# Antibody edits against a head-tail adaptor protein

Target, a head-tail adaptor protein or one domain of it (residues unprefixed): MNPGKLDKRLTFQIKDDDARGPDGDPIEGYKDSFTVWGSFTFLKGRKYFEAAAANSEIQGETEIRYRADVNADMKIKYKNVIYDIISAVPTEKHTLSIMWKRGGMNG

Starting antibody Fv (H: heavy, L: light, each numbered sequentially): VH: EVQLQQSGPELVKPGASVKISCKASGYTFTRGDMNWVKQSHGKSLEWIGDIDPELGLVSYNQKFKARATLTVDKSSSTAYMELRSLTSEDSAVYYCVKELFDYESEELEDVWGTGTTVTVSS VL: DIVMTQSPASLAVSLGQRATISCRASKSLSGYGDNNLHWYQQKPGQPPKLLIYLVSKLQSGVPVRFSGSGSGTDFTLNIHPVEEEDVATYYCQHMTSSTVTFGSGTKLEIK

Computed backbone of the complex, before any changes:
């Protein structure tokens, strides 16, 4: 993998335990946590067919510098579009390989 | 040597639109975001928005979202910013700004365009 | 939206002394990746030039008399010793994946 273009600003979101609906009821919501530089690539060609053949929901991949606080409960925001993290796996290059899919509707 | 050459000055009437170009040379056009920034004379800088030239994804400052459109033409390595429904408050210098981050060196570099002066006169 | 407030708006400093410029965010930047706070120098008739990025890292070619620090809501640019060529306006900037915000600017003059 050549992540030679970690040149996109990516914002990671965490659950917002204080999120409330119009009636004041608790709802599931997310808030921005941190922004880092990384790659942001949609799966194409062979990788796309391999994911589809495995019934995987993976639509894209991101690489950032390693950090321990990224997990599948978080989301990635890029250009106001939200993506759901499927997995986050350390690499031998001291980076984090993240697989994601386009998040739910309302974007 | 990375350069951003912008189109020339514009003199326009209120209510009109302008479309400013920003031609890039000396680097791979699809690397990094292209940003647009407004500077009124003697005033601070305002970010208008940015565009990912590879994916075409755009973010806008809410202040400008209804009136601004950012586009790119990859074949000519040119970015465009269109601003509609101009008022005298839009008289300013407009810059394109390219951000280049190098993962291996952890260095951030930005490149500012030559600037385009827009004058809105009644 | 996050507002970046700079102080002072203008500053006059003797050659060789210390200039200190503050940038305050309206919300803590910890939840927005406060390491994406940058400082720019703008001399008259020129576009801004990146000076310090990621709070404290000096851009290539920037003298070590410039330094940056801070976290949370409060960030600082220091110039020590101040030299004639430092006459400029200084801006802080914060960025996320979808938003870029500039400070109001601080004009530095030599007295």
């Amino acid at each position: 993998m050549n992540p030679g273009k970690l040149d996109k600003r990516l914002t990671f979101q965490i659950k917002d335990d204080d999120a409330r609906g119009p009636d004041g009821d608790p709802i599931e919501g997310y808030k921005d946590s941190f922004t880092v530089w990384g790659s942001f690539t949609f799966l194409k060609g062979r990788k796309y067919f391999e994911a589809a053949a495995a019934n995987s929901e993976i639509q894209g991949e991101t690489e950032i510098r390693y950090r321990a606080d990224v997990n599948a409960d978080m989301k990635i925001k890029y250009k106001n579009v939200i993506y759901d993290i499927i997995s986050a796996v350390p690499t031998e290059k001291h980076t984090l390989s993240i697989m994601w899919k386009r998040g739910g509707m309302n974007g | 040597e990375v350069q951003l050459q912008q189109s020339g000055p514009e003199l326009v009437k209120p209510g009109a639109s302008v479309k400013i170009s920003c031609k890039a040379s000396g680097y791979t056009f699809t690397r990094g975001d292209m940003n647009w920034v407004k500077q009124s004379h003697g005033k601070s800088l305002e970010w208008i928005g940015d565009i990912d030239p590879e994916l075409g994804l755009v973010s806008y400052n809410q202040k400008f979202k209804a009136r601004a459109t950012l586009t790119v033409d990859k074949s000519s390595s040119t970015a465009y910013m269109e601003l509609r429904s101009l008022t005298s408050e839009d008289s300013a210098v407009y810059y394109c700004v390219k951000e280049l981050f190098d993962y291996e060196s952890e260095e951030l570099e930005d490149v500012w365009g030559t600037g385009t002066t827009v004058t809105v006169s009644s | 939206d996050i507002v970046m407030t700079q102080s002072p708006a203008s500053l006059a400093v003797s050659l060789g002394q210390r200039a200190t410029i503050s940038c305050r965010a309206s919300k803590s930047l910890s939840g927005y990746g406060d390491n994406n706070l940058h400082w720019y120098q703008q001399k008259p008739g020129q576009p801004p030039k990146l000076l310090i990025y990621l709070v404290s890292k000096l851009q290539s070619g920037v003298p070590v008399r410039f330094s940056g620090s801070g976290s949370g809501t409060d960030f600082t640019l220091n110039i020590h010793p101040v030299e004639e060529e430092d006459v400029a306006t200084y801006y802080c900037q914060h960025m996320t994946s979808s938003t870029v915000t500039f400070g109001s600017g601080t004009k530095l003059e030599i007295k």

All structures here are modelled, and every outcome is a prediction drawn from them rather than a measurement.

## D to N at position H:33, V to I at H:58, E to F at H:109

Problem: How does a mutant with an edit in each heavy-chain loop fare?

Solution: It is a better predicted binder and becomes the baseline. H:D33 formed salt bridges with R9 and K79, whereas neutral H:N33 hydrogen-bonds to K79. H:58 still only brushes K79, and H:109 still has no lasting contact. Elsewhere, L:D34 pairs with R67 and L:S98 settles against K79. No single edit can be credited.

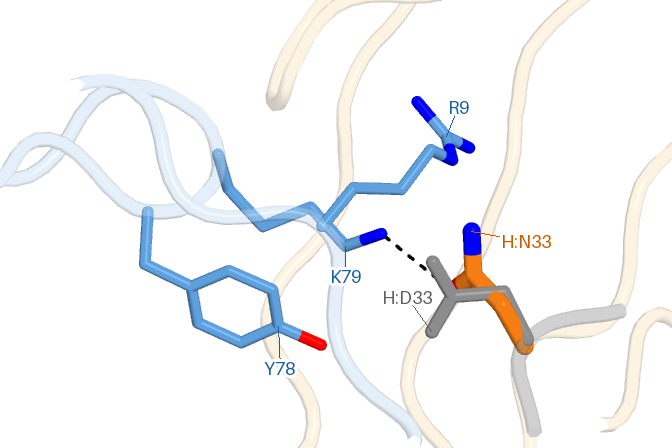
D to N at H:33 near R9, Y78 and K79, with the old side chain gray, the new orange and the target blue. Dashes in these pictures mark polar contacts in a single prediction; the text counts only contacts that most of the models share.

## D to Y at position H:50, E to N at H:106, T to I at L:96

Problem: What follows from replacing these polar residues?

Solution: Predicted affinity decreases sharply, and no reliable pose emerges. H:D50 paired with R9 and K79, and H:E106 with R65, so lost charge pairing is a plausible cause. L:T96 bonded to R9 through its backbone.

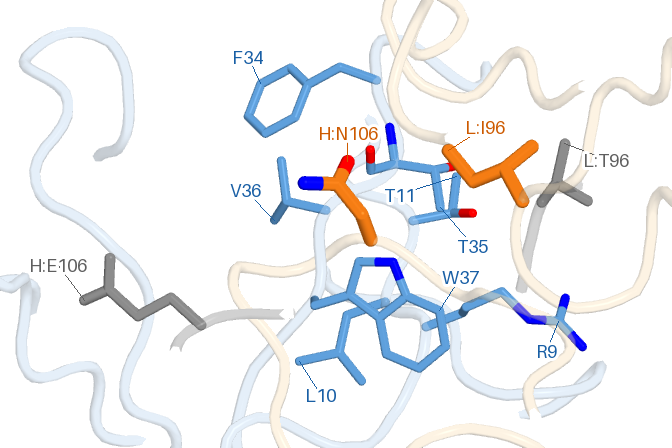
T to I at L:96 and E to N at H:106, overlaid near R9, T35 and W37.

## D to E at position H:52, Y to N at H:103, S to P at L:98

Problem: How do a longer acid, a small amide and a proline compare with the baseline?

Solution: The mutant comes out far behind in the prediction, with its placement uncertain. H:D52 had a salt bridge to K8 and a hydrogen bond to Y78, L:S98 rested on K79 and N80, and H:Y103 only grazed G4 and L6. Any of the edits could be responsible.

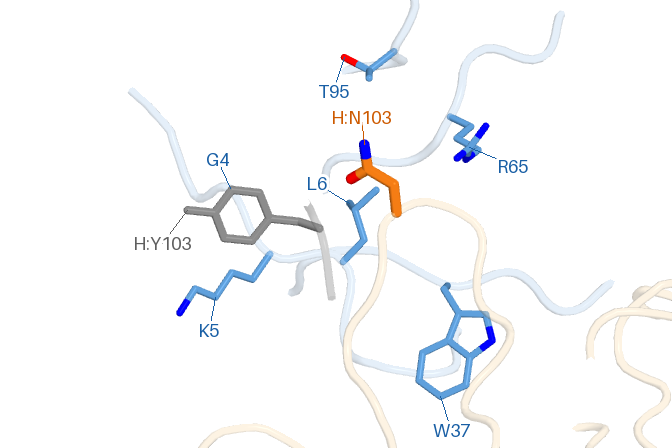
Y to N at H:103, overlaid near G4, L6 and R65.

## D to P at position H:52

Problem: What does proline alone do in CDR-H2?

Solution: It gives a much poorer predicted binder with no dependable pose. Proline cannot reproduce aspartate's bonds to K8 and Y78, and it restricts the backbone. Either effect could explain the result.

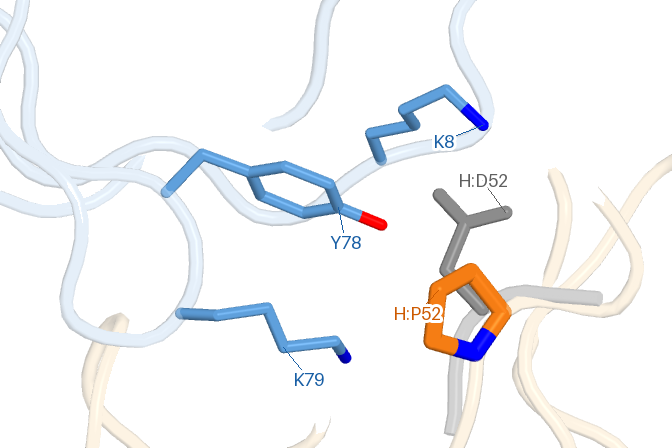
D to P at H:52, overlaid near K8 and Y78.

## G to R at position H:32, Y to Q at H:103, S to K at L:30

Problem: What happens when these lightly engaged positions change?

Solution: Predicted affinity decreases greatly. H:R32 and L:K30 lose their predecessors' faint contacts with D7 and with S33 and F34, while H:Q103 only skims W37 and R65. The binder shifts, breaking the links from H:N33 to K79, L:D34 to R67 and L:N36 to W37. Added positive charge may suit this basic surface poorly.

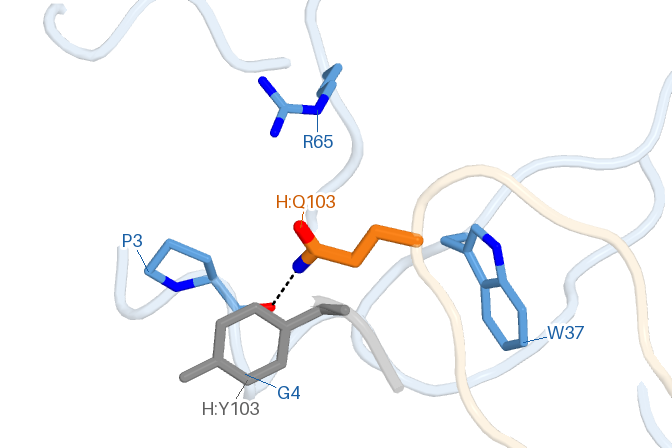
Y to Q at H:103, overlaid near G4, W37 and R65.

## L to K at position H:57, E to G at H:106, S to L at L:30

Problem: How does this mutant, edited in CDR-H2, CDR-H3 and CDR-L1, compare?

Solution: It falls far behind in the prediction and cannot be placed with confidence. Lysine replaces a leucine that lay against Y78 and K79, possibly bringing like charges together. Glycine removes the acid that paired with R65, while L:S30 had little contact to lose.

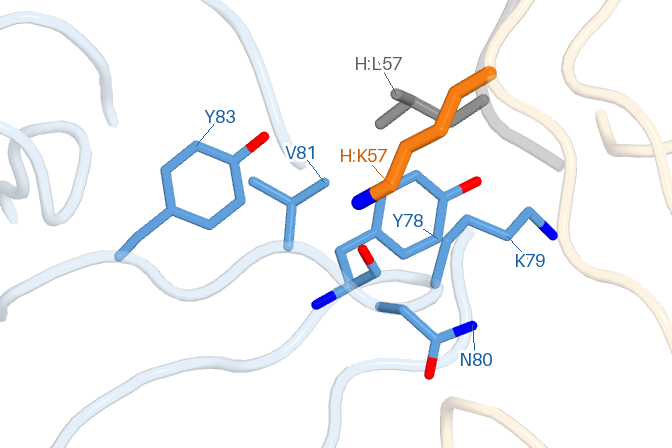
L to K at H:57, overlaid near Y78 and K79.

## I to T at position H:58, E to L at H:99, D to T at L:34

Problem: What is the effect of these neutral replacements?

Solution: The mutant is a far poorer predicted binder. H:L99 keeps the contact with W37 but cannot form glutamate's salt bridge to R9. L:T34 gives up V36 and R67, while H:58 stays marginal. H:R31 also loses D7. The missing charge pairs probably contribute.

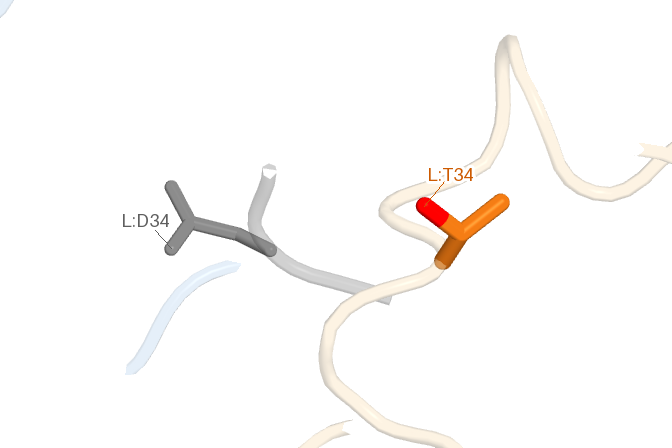
D to T at L:34, overlaid, with no target residue near enough to draw.

## L to D at position H:55, D to I at L:34, M to G at L:95

Problem: Where does this exchange of acidic and nonpolar residues lead?

Solution: Predicted affinity decreases. H:D55 keeps F42 and gains a salt bridge to K44, but L:I34 loses V36 and R67. Glycine at L:95 removes methionine's packing against R9, and in the shifted pose H:D50 loses R9 too. These losses appear to outweigh the gain.

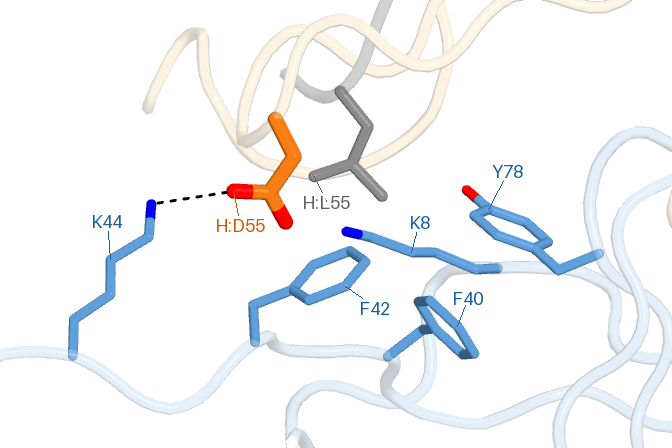
L to D at H:55 near F42 and K44.

## N to Q at position H:35

Problem: What does a longer amide at the end of CDR-H1 do?

Solution: The mutant comes out ahead in the prediction and becomes the baseline. Both amides merely graze R9, so the contacts do not explain the gain.

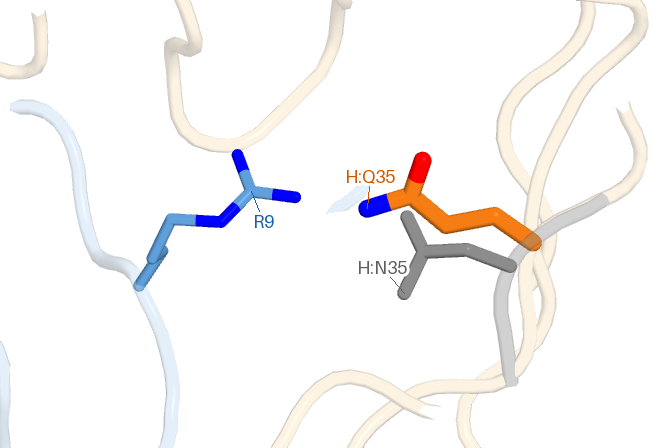
N to Q at H:35 near R9.

## Y to L at position H:103, N to Q at L:36, S to Y at L:97

Problem: How do these changes in side-chain size play out?

Solution: Predicted affinity decreases steeply. L:S97 nestled against L10, T11 and Y78, hydrogen-bonding to T11 and the K77 backbone. Tyrosine still reaches T11 and K77 but loses the T11 bonds, and neighbouring L:S98 loses its hold on K79 and N80, suggesting crowding. H:L103 gives up L6 and the backbone bond to R65, while L:Q36 adds a bond to W37.

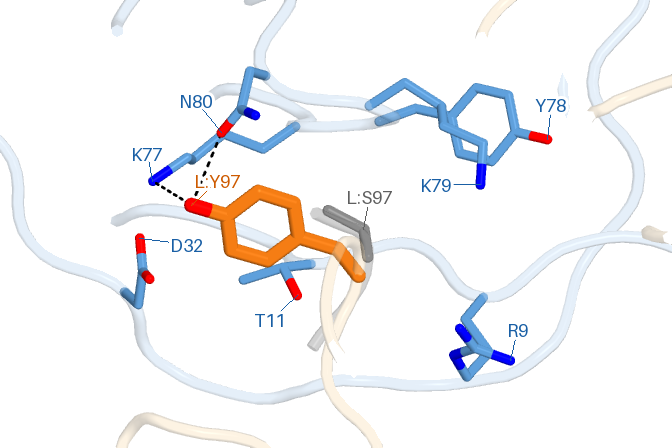
S to Y at L:97 near T11, K77 and Y78.

## D to W at position H:50, Y to K at L:32, N to S at L:36

Problem: What results from editing CDR-H2 and CDR-L1 together?

Solution: A much poorer predicted binder results. H:W50 lies against K79 but cannot replace the salt bridges to it and R9. L:K32 pairs with D69, and L:S36 trades T35 for R9. However, H:E99, L:M95 and L:T96 all lose their interactions with R9, which may be the main cost.

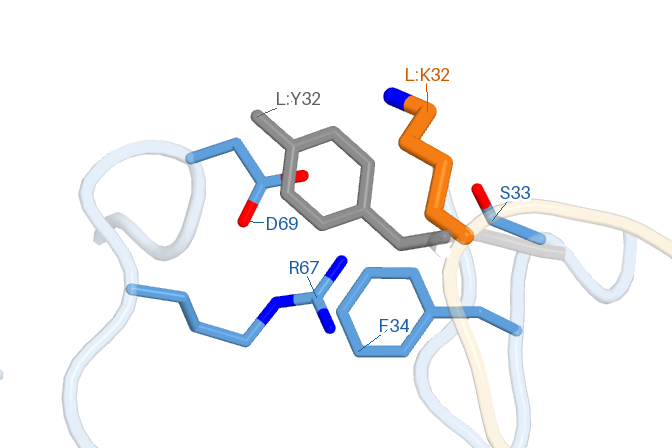
Y to K at L:32 near F34, R67 and D69.

## R to S at position H:31, L to D at H:55, I to T at H:58

Problem: How do these polar replacements in the heavy chain fare?

Solution: They come out well behind in the prediction. H:S31 cannot keep arginine's salt bridge to D7, and a new backbone bond from H:G32 evidently does not compensate. H:D55 only brushes F42, which leucine packed against, and this time does not pair with K44. H:58 remains peripheral.

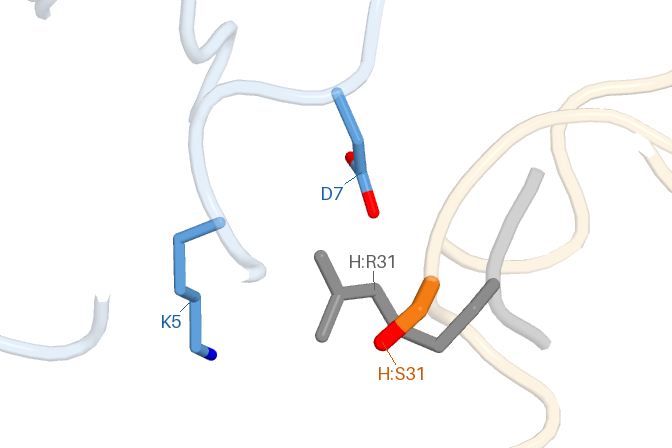
R to S at H:31 near K5 and D7.

## R to D at position H:31, E to D at H:99, Y to G at L:32

Problem: What follows a charge reversal, a shorter acid and a glycine?

Solution: Predicted affinity decreases greatly, leaving no trustworthy pose. H:D31 may repel D7, and H:D99 may fall short of R9. L:G32 lacks the ring that rested on F34, R67 and D69.

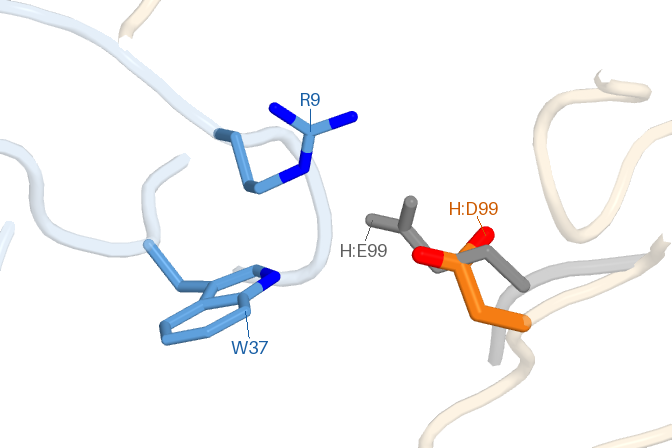
E to D at H:99, overlaid near R9 and W37.

## Y to F at position H:103, S to R at L:97, S to N at L:98

Problem: How does this mutant of both CDR3 loops compare?

Solution: It is a far poorer predicted binder. H:F103 preserves tyrosine's contacts with L6 and R65, so suspicion falls on the light chain. L:R97 pairs with D32 but abandons T11 and K77, and L:N98 loses serine's bonds to the K79 and N80 backbone.

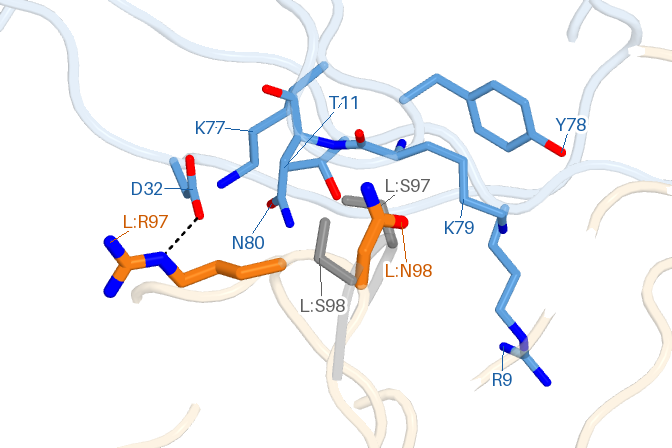
S to R at L:97 and S to N at L:98, overlaid near T11, D32 and K79.

## D to E at position H:50, G to P at L:33, T to D at L:96

Problem: What do a longer acid, a proline and an added acid do together?

Solution: Predicted affinity increases, making this the baseline. H:E50 keeps the salt bridges to R9 and K79 and also packs against K79. L:D96 retains the backbone bond to R9 and meets T35, despite the like charge of nearby D32. L:P33 only grazes W37, but L:S30 now bonds to the T35 backbone and L:Y32 gains V36 and R65. The credit cannot be divided.

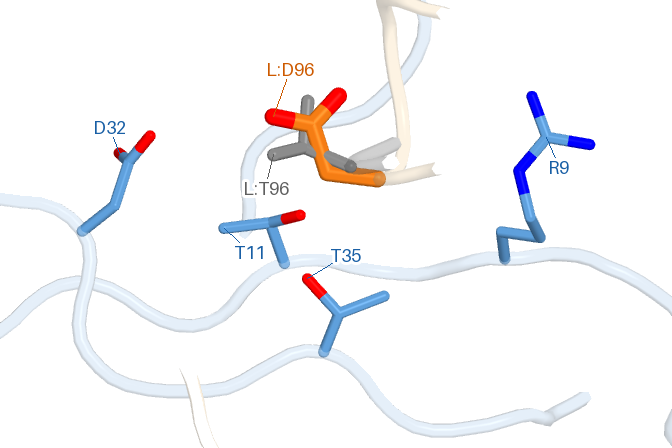
T to D at L:96 near R9, D32 and T35.

## E to W at position H:50, Y to I at H:103, S to Y at L:97

Problem: How does the new baseline respond to these larger or less polar residues?

Solution: The mutant lands far behind in the prediction, without a credible pose. It removes the acid serving R9 and K79, the ring against L6 and R65, and the serine bonded to T11 and K77. Each loss could contribute.

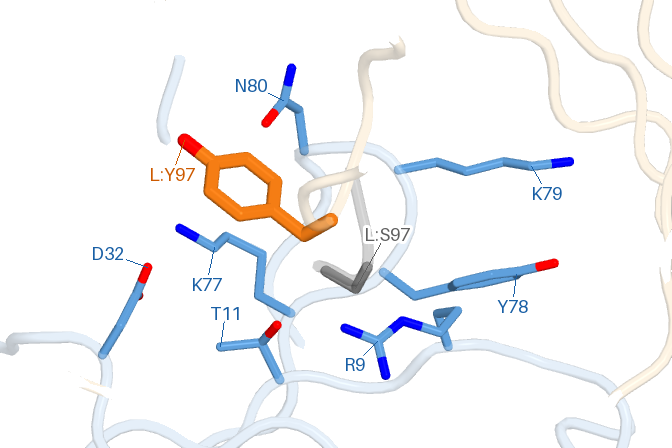
S to Y at L:97 near T11, K77 and K79.

## S to R at position L:97

Problem: What does arginine do here on its own?

Solution: Predicted affinity decreases sharply, and the pose is unresolved. This edit alone is enough to do so. As with tyrosine, the likely problem is bulk where serine fits closely against T11 and the K77 and K79 backbone.

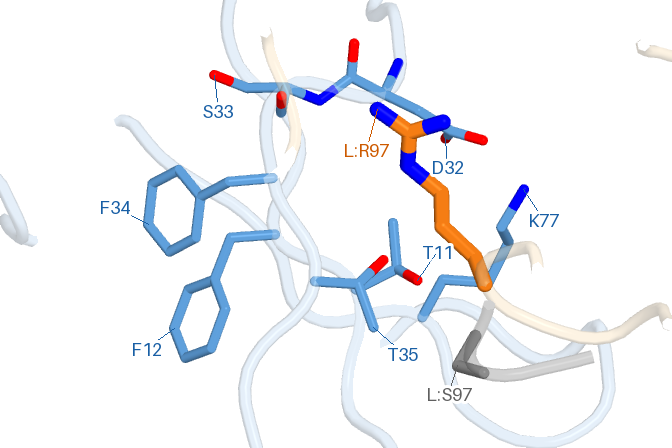
S to R at L:97, overlaid near T11, D32 and K77.

## P to A at position L:33

Problem: What happens when alanine replaces this CDR-L1 proline?

Solution: The mutant comes out about level in the prediction, and the baseline stays. Alanine brushes R67 instead of W37. The links from L:S30 to T35 and from L:Y32 to V36 and R65 disappear, suggesting that they and the proline are dispensable.

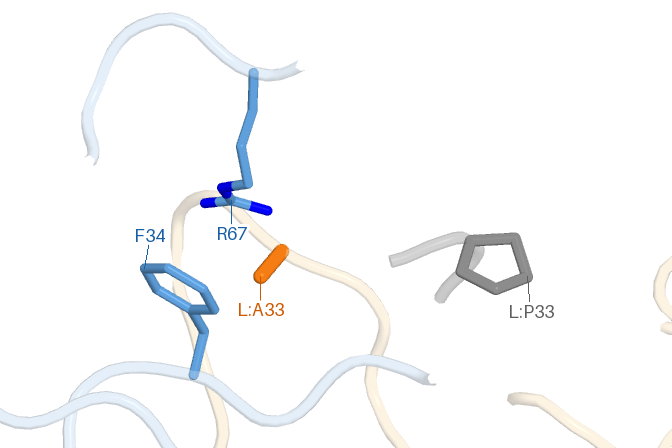
P to A at L:33, overlaid near F34 and R67.

## The resulting design

The best design carries H:N33, H:Q35, H:E50, H:I58, H:F109, L:P33 and L:D96. It is a far better predicted binder than the start, with a confidently modelled interface.

Its sequence: VH: EVQLQQSGPELVKPGASVKISCKASGYTFTRGNMQWVKQSHGKSLEWIGEIDPELGLISYNQKFKARATLTVDKSSSTAYMELRSLTSEDSAVYYCVKELFDYESEELFDVWGTGTTVTVSS VL: DIVMTQSPASLAVSLGQRATISCRASKSLSGYPDNNLHWYQQKPGQPPKLLIYLVSKLQSGVPVRFSGSGSGTDFTLNIHPVEEEDVATYYCQHMDSSTVTFGSGTKLEIK

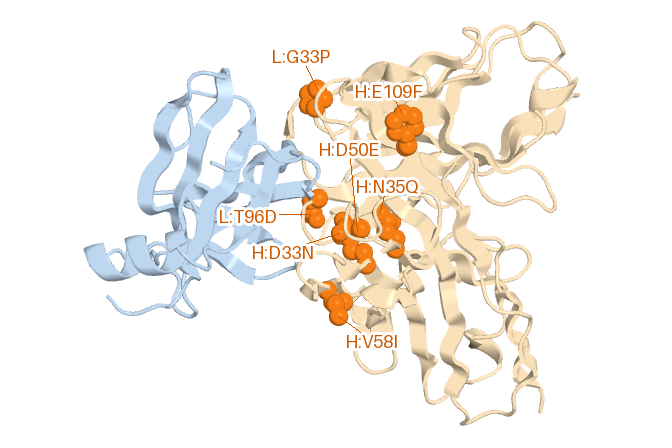
The final complex, with the target pale blue, the binder pale orange and the changed side chains as orange spheres.

The predictions favor acids facing the target's basic residues: H:E50 for R9 and K79, H:D52 and H:E54 for K8, H:E99 for R9 and H:E106 for R65. H:33 can be neutral, and H:R31 supplies the opposite charge for D7. They also favor nonpolar packing from H:L55 on F42, H:L57 on Y78, H:Y103 on L6 and R65, and H:F101, H:L108 and L:M95 on W37. Small hydrogen-bonding serines suit L:97 and L:98, beside T11 and the K77 to N80 backbone.

The clearest things to avoid are proline at H:52 and arginine at L:97, each tested alone. Aromatics at H:50, tyrosine at L:97 and loss of the H:R31 or H:E99 pairings also look unfavorable in the predictions, though that evidence comes only from combined edits.